# Fitting an antibody to a biotin-requiring enzyme

How can one binding surface cover hydrophobic side chains while satisfying the polar groups among them? This site on a biotin-requiring enzyme from Eubacteriales mixes proline, isoleucine, valine and methionine with amides and carboxylates. Burying the first group is generally favorable, whereas burying the second costs energy unless new partners replace the lost water.

All structures and binding outcomes here are computed, not measured.

Target sequence: MKTYKITVNGKVYEVTVEEASANETASVKAAPAAPVSSGSSADEKIEAPIQGTILSMKVQAGSVVKKGQILAILEAMKLENEIVSPFDGTVSSVSAKDGQVVDSGALLLTIAAK

Starting antibody Fv: VH: QVQLVQSGAEVKKPGSSVKVSCKASGGTLDFYKISWVRQAPGQGLEWMGWIIRFYGMINYAQKFQGRVIITADESSNTAYMELNSLKSEDTAVYYCAKSGPGDNNPGDDGGGDNFAIWGQGTMVTVSS VL: DIVLTQTPLSLPVSLGDQASISCRSSQSLLHSNGNTYLHWYLQKPGQSPKLLIYKVSNRASGVPDRFSGSGSGTDFTLKISRVEAEDLGVYFCSQSLDNTSITFGAGTKLELK

Folding the sequences together gives this model.
Amino acid sequence: MKTYKITVNGKVYEVTVEEASANETASVKAAPAAPVSSGSSADEKIEAPIQGTILSMKVQAGSVVKKGQILAILEAMKLENEIVSPFDGTVSSVSAKDGQVVDSGALLLTIAAK
Amino acid sequence: QVQLVQSGAEVKKPGSSVKVSCKASGGTLDFYKISWVRQAPGQGLEWMGWIIRFYGMINYAQKFQGRVIITADESSNTAYMELNSLKSEDTAVYYCAKSGPGDNNPGDDGGGDNFAIWGQGTMVTVSS
Amino acid sequence: DIVLTQTPLSLPVSLGDQASISCRSSQSLLHSNGNTYLHWYLQKPGQSPKLLIYKVSNRASGVPDRFSGSGSGTDFTLKISRVEAEDLGVYFCSQSLDNTSITFGAGTKLELK
Repeated sequence: MKTYKITVNGKVYEVTVEEASANETASVKAAPAAPVSSGSSADEKIEAPIQGTILSMKVQAGSVVKKGQILAILEAMKLENEIVSPFDGTVSSVSAKDGQVVDSGALLLTIAAK
Repeated sequence: QVQLVQSGAEVKKPGSSVKVSCKASGGTLDFYKISWVRQAPGQGLEWMGWIIRFYGMINYAQKFQGRVIITADESSNTAYMELNSLKSEDTAVYYCAKSGPGDNNPGDDGGGDNFAIWGQGTMVTVSS
Repeated sequence: DIVLTQTPLSLPVSLGDQASISCRSSQSLLHSNGNTYLHWYLQKPGQSPKLLIYKVSNRASGVPDRFSGSGSGTDFTLKISRVEAEDLGVYFCSQSLDNTSITFGAGTKLELK
């Protein structure tokens, strides 16, 4: 049995786990008060490249994504524009909602890159 | 400290083409919205088009549709504007400019859809 | 295309004067996202344009607070509370409402009397 420092989405945990089943267990109790890392999130922002309307968000927090995977559909210039991931990673937060009208630079989501 | 550095002045004959380069430094160009704006001597500003290379988004002003080709090359971190079938009225200073979301640099006005950073300009003279 | 009409085209001033430049749009620049996409630039002789004000009233980084922008819908104003020598040049308004047609006003030359 070992104690590990595990960083998940910029959070550091000190937990004692049976790692073979850690992500599969339904019995993991409410996470202890997650140590807020020093506020240093290495998460990458995915922002709207132009103003328009979010037709749909294709991912949610916790989604594992690959480079080139569609993250959102942005309607702009009378076209549906695919907003794709620039890298592999795990979505850490989703800020945009379906139907939301956004400015250029509006935060859509964040990704903890691998 | 994003900077845009453009290629040097060019003298061209009518009917030829010109290709102006715009090299970005201090960040990767891929997510930049790079616009091209020209200014004839003693005249105002005229938007020509923009590109966001990563998303494959390109838009041309109607006046230049069919004559202008805007591209960008990730490996050289450089955007290009090519104007074909040059006429004497195409004599102008050609600027590239960055707007829209970019990297997380301080001082980047990523919430504005405006031209916050400009290249130094490239004079293109079209004369016989 | 959205036409922007600037007045005056030439504005002679003395240093220390207040200055006011108007920009009128042929249609509303208000987007359904609540932003109004009207911007102001200054171009000094031999230089590239420089962003002063974006989205009507927001000063760009490093722009002194003697510059202010106002307006809504179709009518916009740039004000300079006390003109300094470094403020001389040509002022352009610009709109970027839908990004498929970006246009500029003809410019206002701020010059010494």

Numbering runs sequentially along each chain. At the start, the heavy chain covers target Pro49, Ile50, Met77, Ile83, Val84 and Pro86, while the light chain surrounds target Gln51 and reaches Val101, Val102 and Asp103. Each mutant is made from and compared with the working design, the best so far, initially this Fv.

## 1. Light p.Asn33Tyr and p.Lys55Asn

Together, light p.Asn33Tyr and p.Lys55Asn are predicted to impair binding severely. In the working design, light Asn33 rests against target Val101 and Val102 and hydrogen-bonds to the latter's backbone, while light Lys55 forms a salt bridge with target Asp103. The mutant cannot be placed reliably. Disrupting either polar interaction could be responsible, and the pair is dropped.

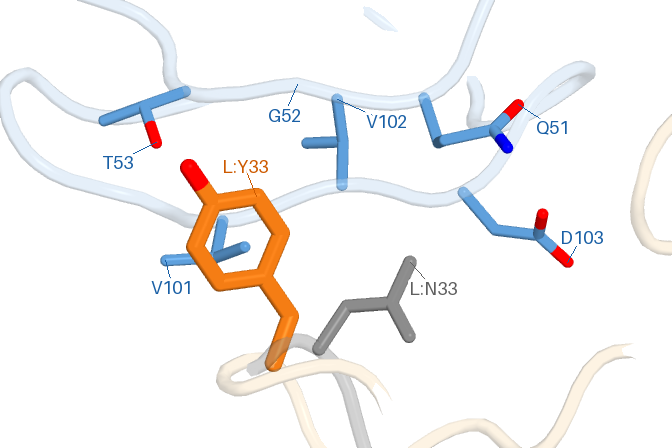
Light p.Asn33Tyr is overlaid on the earlier pose near target Val101, Val102 and Asp103, with the old side chain gray, the new orange and target residues blue. These views use one predicted model apiece and draw its polar contacts as dashes; the description keeps to bonds found in a majority of the models.

## 2. Light p.His31Phe

With light p.His31Phe, computed binding goes down sharply. Light His31, in CDR-L1, lies against target Gln51, but no dependable pose emerges with phenylalanine. The replacement ring is larger and lacks nitrogens, suggesting that size or polarity matters beside this amide. Histidine stays.

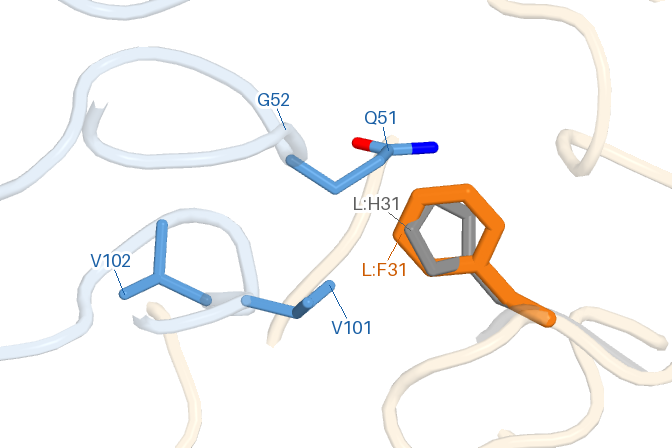
Light p.His31Phe is superimposed on the earlier pose beside target Gln51, Gly52, Val101 and Val102.

## 3. Light p.Tyr37Phe and p.Ser101Lys

The mutant carrying light p.Tyr37Phe and p.Ser101Lys scores far below the working design. Light Tyr37 touches target Gln51 and hydrogen-bonds to target Asp103; light Ser101 has no stable contact. Removing the tyrosine hydroxyl plausibly deprives the carboxylate of a partner, although the lysine could also disturb CDR-L3. The mutant's placement is too uncertain to decide, and neither mutation is kept.

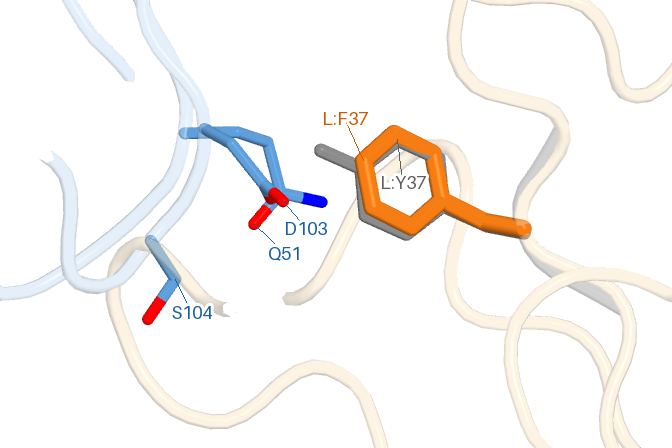
Light p.Tyr37Phe is laid onto the earlier pose with target Gln51, Asp103 and Ser104.

## 4. Heavy p.Lys33Arg

Predicted affinity is lower with heavy p.Lys33Arg. The CDR-H1 lysine only grazes target Ile50, and arginine brushes both Ile50 and Gln51. The antibody shifts, bringing heavy Tyr55 against target Val84. These contacts do not explain the loss, and lysine is retained.

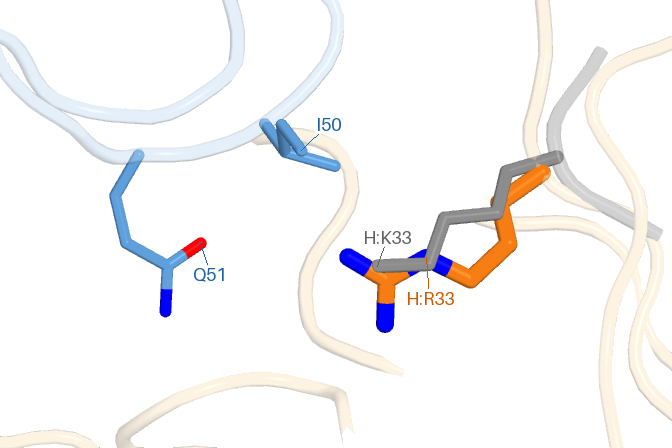
Heavy p.Lys33Arg appears near target Ile50 and Gln51, with the old antibody overlaid on the new pose.

## 5. Heavy p.Tyr55Gln and p.Pro101Tyr

Combining heavy p.Tyr55Gln and p.Pro101Tyr leaves computed binding about level. Heavy Tyr55 covers target Pro49 and Ile83, whereas glutamine meets Ile83 and Val84 and hydrogen-bonds to the Val84 backbone. Heavy Pro101 touches target Pro49 and Gly105; its replacement lies along Glu47, Ala48 and Pro49.

As the pose moves, heavy Lys33 gains a hydrogen bond to the target Pro49 backbone, and heavy Trp50 loses target Met77. Gains and losses may cancel. The working design stands.

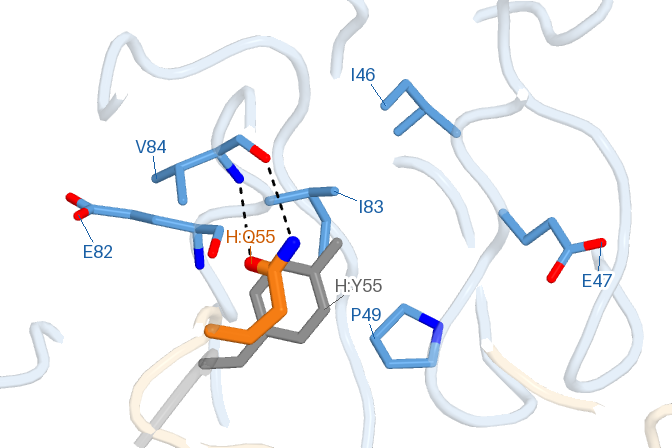
Heavy p.Tyr55Gln is shown with target Pro49, Ile83, Val84 and their neighbors.

## 6. Heavy p.Gly110Asp

Heavy p.Gly110Asp makes little difference to predicted affinity. Neither residue at this CDR-H3 position holds a contact with the target, so the added carboxylate presumably has nothing to engage. It is not adopted.

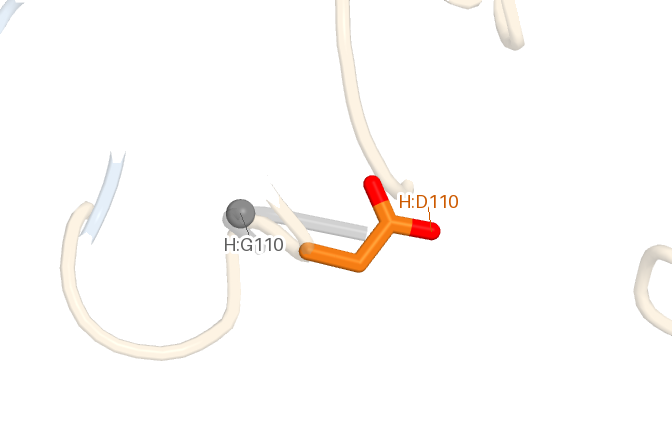
Heavy p.Gly110Asp is shown with no target residue near enough to draw.

## 7. Heavy p.Tyr55Ser and p.Ile58Ala

With heavy p.Tyr55Ser and p.Ile58Ala, predicted affinity is much lower. Heavy Tyr55 contacts target Pro49 and Ile83, heavy Ile58 has no persistent partner, and the mutant yields no trustworthy pose. Serine may be too short to cover a surface that tyrosine and glutamine both reach, or trimming isoleucine may unsettle CDR-H2. Both mutations are discarded.

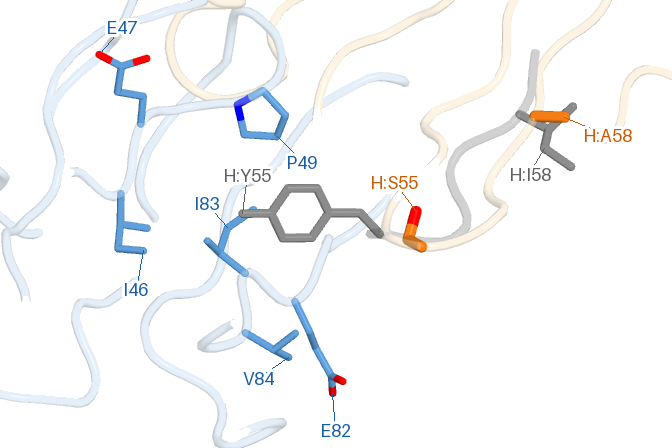
Heavy p.Tyr55Ser and p.Ile58Ala are overlaid on the earlier pose near target Ile46, Pro49, Ile83 and Val84.

## 8. Light p.Asn33Tyr

On its own, light p.Asn33Tyr scores far below the working design. Again the complex cannot be modelled with confidence. A bulky ring probably cannot reproduce asparagine's close fit against target Val101 and the Val102 backbone. This mutation is therefore sufficient for a loss like that of mutant 1, leaving the effect of light p.Lys55Asn unknown. Asparagine remains.

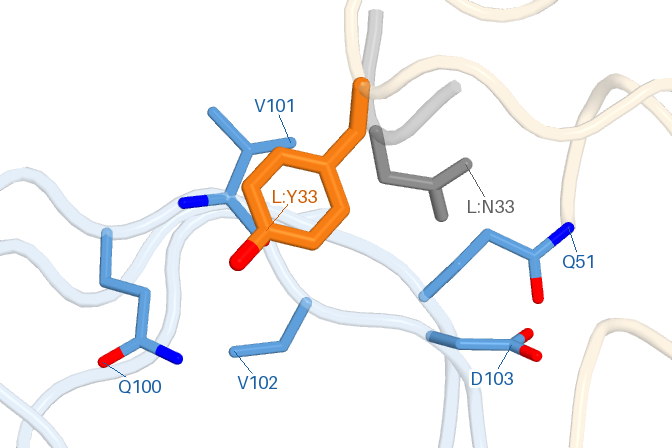
Light p.Asn33Tyr is superimposed on the earlier pose beside target Gln100, Val101, Val102 and Asp103.

## 9. Heavy p.Phe31Lys and light p.Asn35Tyr

Together, heavy p.Phe31Lys and light p.Asn35Tyr are predicted to improve binding. In CDR-H1, heavy Phe31 leans on target Pro86; lysine instead lies against target Glu44, forms a salt bridge with it and hydrogen-bonds to the Lys45 backbone. In CDR-L1, light Asn35 hardly reaches target Asp103, whereas tyrosine packs against it. The pose adjusts, and heavy Phe54 exchanges target Val84 for Ile46.

Charge pairing and fuller packing could both contribute, but neither mutation can take sole credit. Both enter the working design.

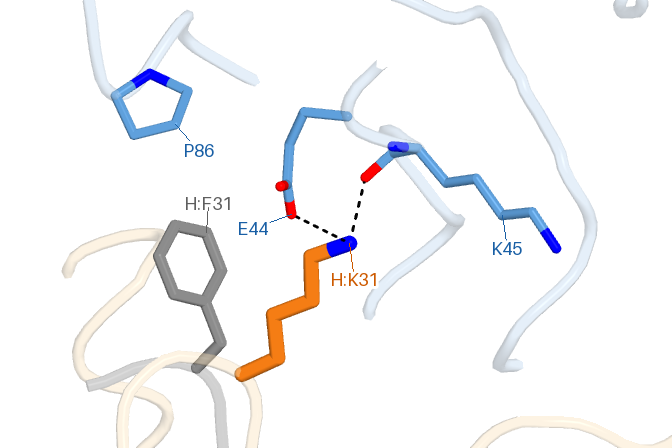
Heavy p.Phe31Lys is shown with target Glu44, Lys45 and Pro86.

## 10. Light p.Asn99His

Computed binding goes up with light p.Asn99His. The CDR-L3 asparagine touches target Ile50 and hydrogen-bonds to Gln51. In a shifted pose, histidine gives up that bond and spreads across target Ile50, Ala76 and Met77. Covering this nonpolar patch with a flat ring apparently outweighs the lost bond, perhaps because target Gln51 has other partners. The mutation is carried forward.

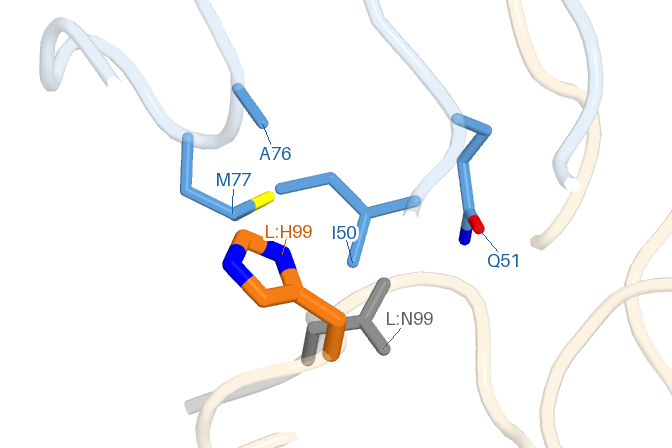
Light p.Asn99His appears among target Ile50, Gln51, Ala76 and Met77.

## 11. Heavy p.Asn104Arg

Heavy p.Asn104Arg scores about even with the working design. The CDR-H3 asparagine skims target Glu47, and arginine makes no lasting contact. Placing a positive charge near an acid does not guarantee a salt bridge. The mutation is set aside.

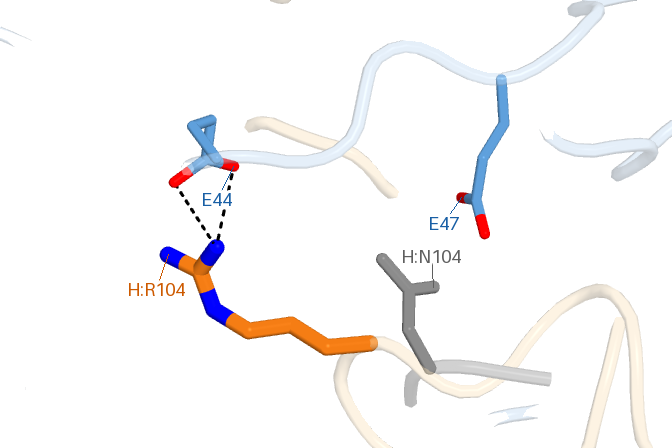
Heavy p.Asn104Arg is drawn with target Glu44 and Glu47.

## 12. Heavy p.Asp30Tyr and light p.Tyr35Leu

Predicted affinity holds steady with heavy p.Asp30Tyr and light p.Tyr35Leu. Heavy position 30 has no regular partner before or after, and light Leu35 meets target Asp103 as tyrosine does. Heavy Lys31 loses its hydrogen bond to the target Lys45 backbone, which suggests that this bond is dispensable. Neither mutation is retained.

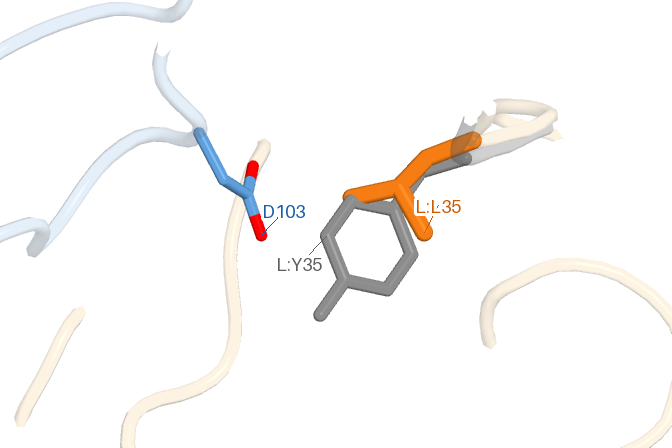
Light p.Tyr35Leu is shown beside target Asp103.

## 13. Heavy p.Asp30Asn and p.Phe54Leu

The pairing of heavy p.Asp30Asn and p.Phe54Leu is predicted to impair binding. Heavy Phe54, in CDR-H2, spans target Glu44, Ile46, Pro86 and Phe87, while leucine reaches only Pro86. Heavy position 30 remains unengaged, and heavy Lys31 again loses its backbone hydrogen bond. Reduced packing without the aromatic ring is the likelier cause, though it is not tested alone. The working design is unchanged.

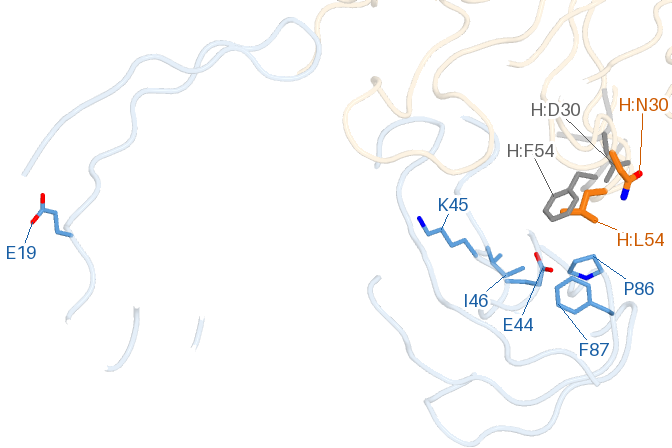
Heavy p.Phe54Leu and p.Asp30Asn appear with target Glu44, Lys45, Ile46, Pro86 and Phe87.

## 14. Light p.Tyr35Ile

After light p.Tyr35Ile, computed binding is essentially the same. Isoleucine sits against target Asp103, as tyrosine and leucine do, so this contact seems to need neither a ring nor a hydroxyl. Tyrosine stays.

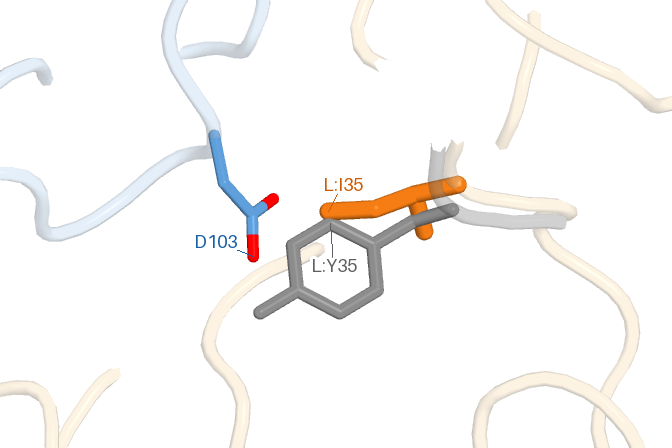
Light p.Tyr35Ile is drawn next to target Asp103.

## 15. Light p.Ser32Ile and p.Lys55Arg

Light p.Ser32Ile with p.Lys55Arg scores on a par with the working design. Isoleucine turns serine's glancing contact with target Val101 into packing, and arginine preserves the salt bridge to target Asp103. However, the pose shifts and light Asn33 no longer packs against target Val102, possibly offsetting any gain. The pair is not adopted.

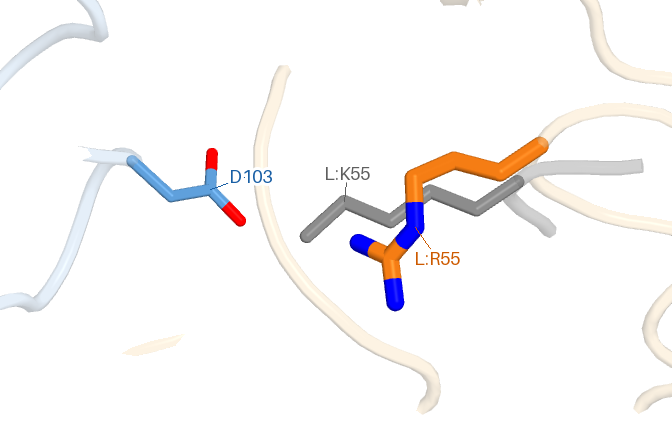
Light p.Lys55Arg is shown with target Asp103.

## What the target wants from a binder

The best design is mutant 10, which carries heavy p.Phe31Lys, light p.Asn35Tyr and light p.Asn99His. Its predicted affinity is far higher than the starting Fv's, and its interface is modelled with confidence.

Final sequence: VH: QVQLVQSGAEVKKPGSSVKVSCKASGGTLDKYKISWVRQAPGQGLEWMGWIIRFYGMINYAQKFQGRVIITADESSNTAYMELNSLKSEDTAVYYCAKSGPGDNNPGDDGGGDNFAIWGQGTMVTVSS VL: DIVLTQTPLSLPVSLGDQASISCRSSQSLLHSNGYTYLHWYLQKPGQSPKLLIYKVSNRASGVPDRFSGSGSGTDFTLKISRVEAEDLGVYFCSQSLDHTSITFGAGTKLELK

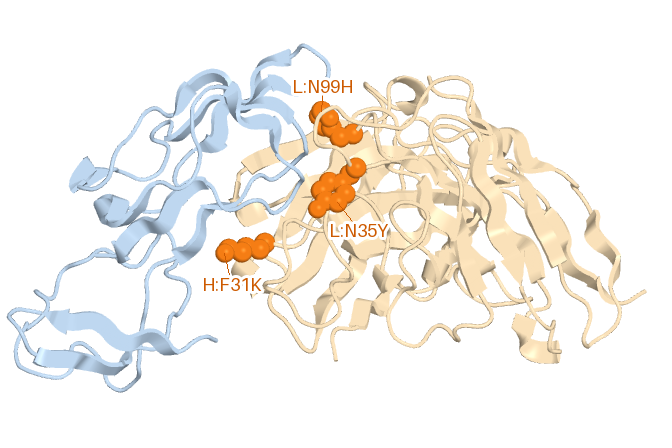
The whole final complex shows the target in pale blue, the antibody in pale orange and side chains that differ from the start as orange spheres.

On the light chain, the predictions favor a closely fitted polar core. Light His31 and Tyr37 flank target Gln51, which hydrogen-bonds to the backbones of light Ser96 and Leu97. The compact amide of light Asn33 meets the target Val102 backbone, while the light Tyr37 hydroxyl and a positive charge at light position 55 partner target Asp103. Nearby, light position 35 accepts tyrosine, leucine or isoleucine, and light His99 is favored over asparagine against target Ile50, Ala76 and Met77.

On the heavy chain, they favor broad hydrophobic coverage: heavy Trp50, Ile52, Tyr55 and Met57 around target Pro49 and Ile50, and aromatic heavy Phe54 against target Ile46, Pro86 and Phe87. Heavy Lys31 supplies a countercharge for target Glu44, and heavy Lys33 a hydrogen bond to the target Pro49 backbone.

The predictions argue against phenylalanine at light 31, tyrosine at light 33 and arginine at heavy 33. With less certainty, since these mutations come in pairs, they discourage removing the light Tyr37 hydroxyl or shrinking heavy Phe54 to leucine or heavy Tyr55 to serine. Added charges that find no partner bring no computed gain.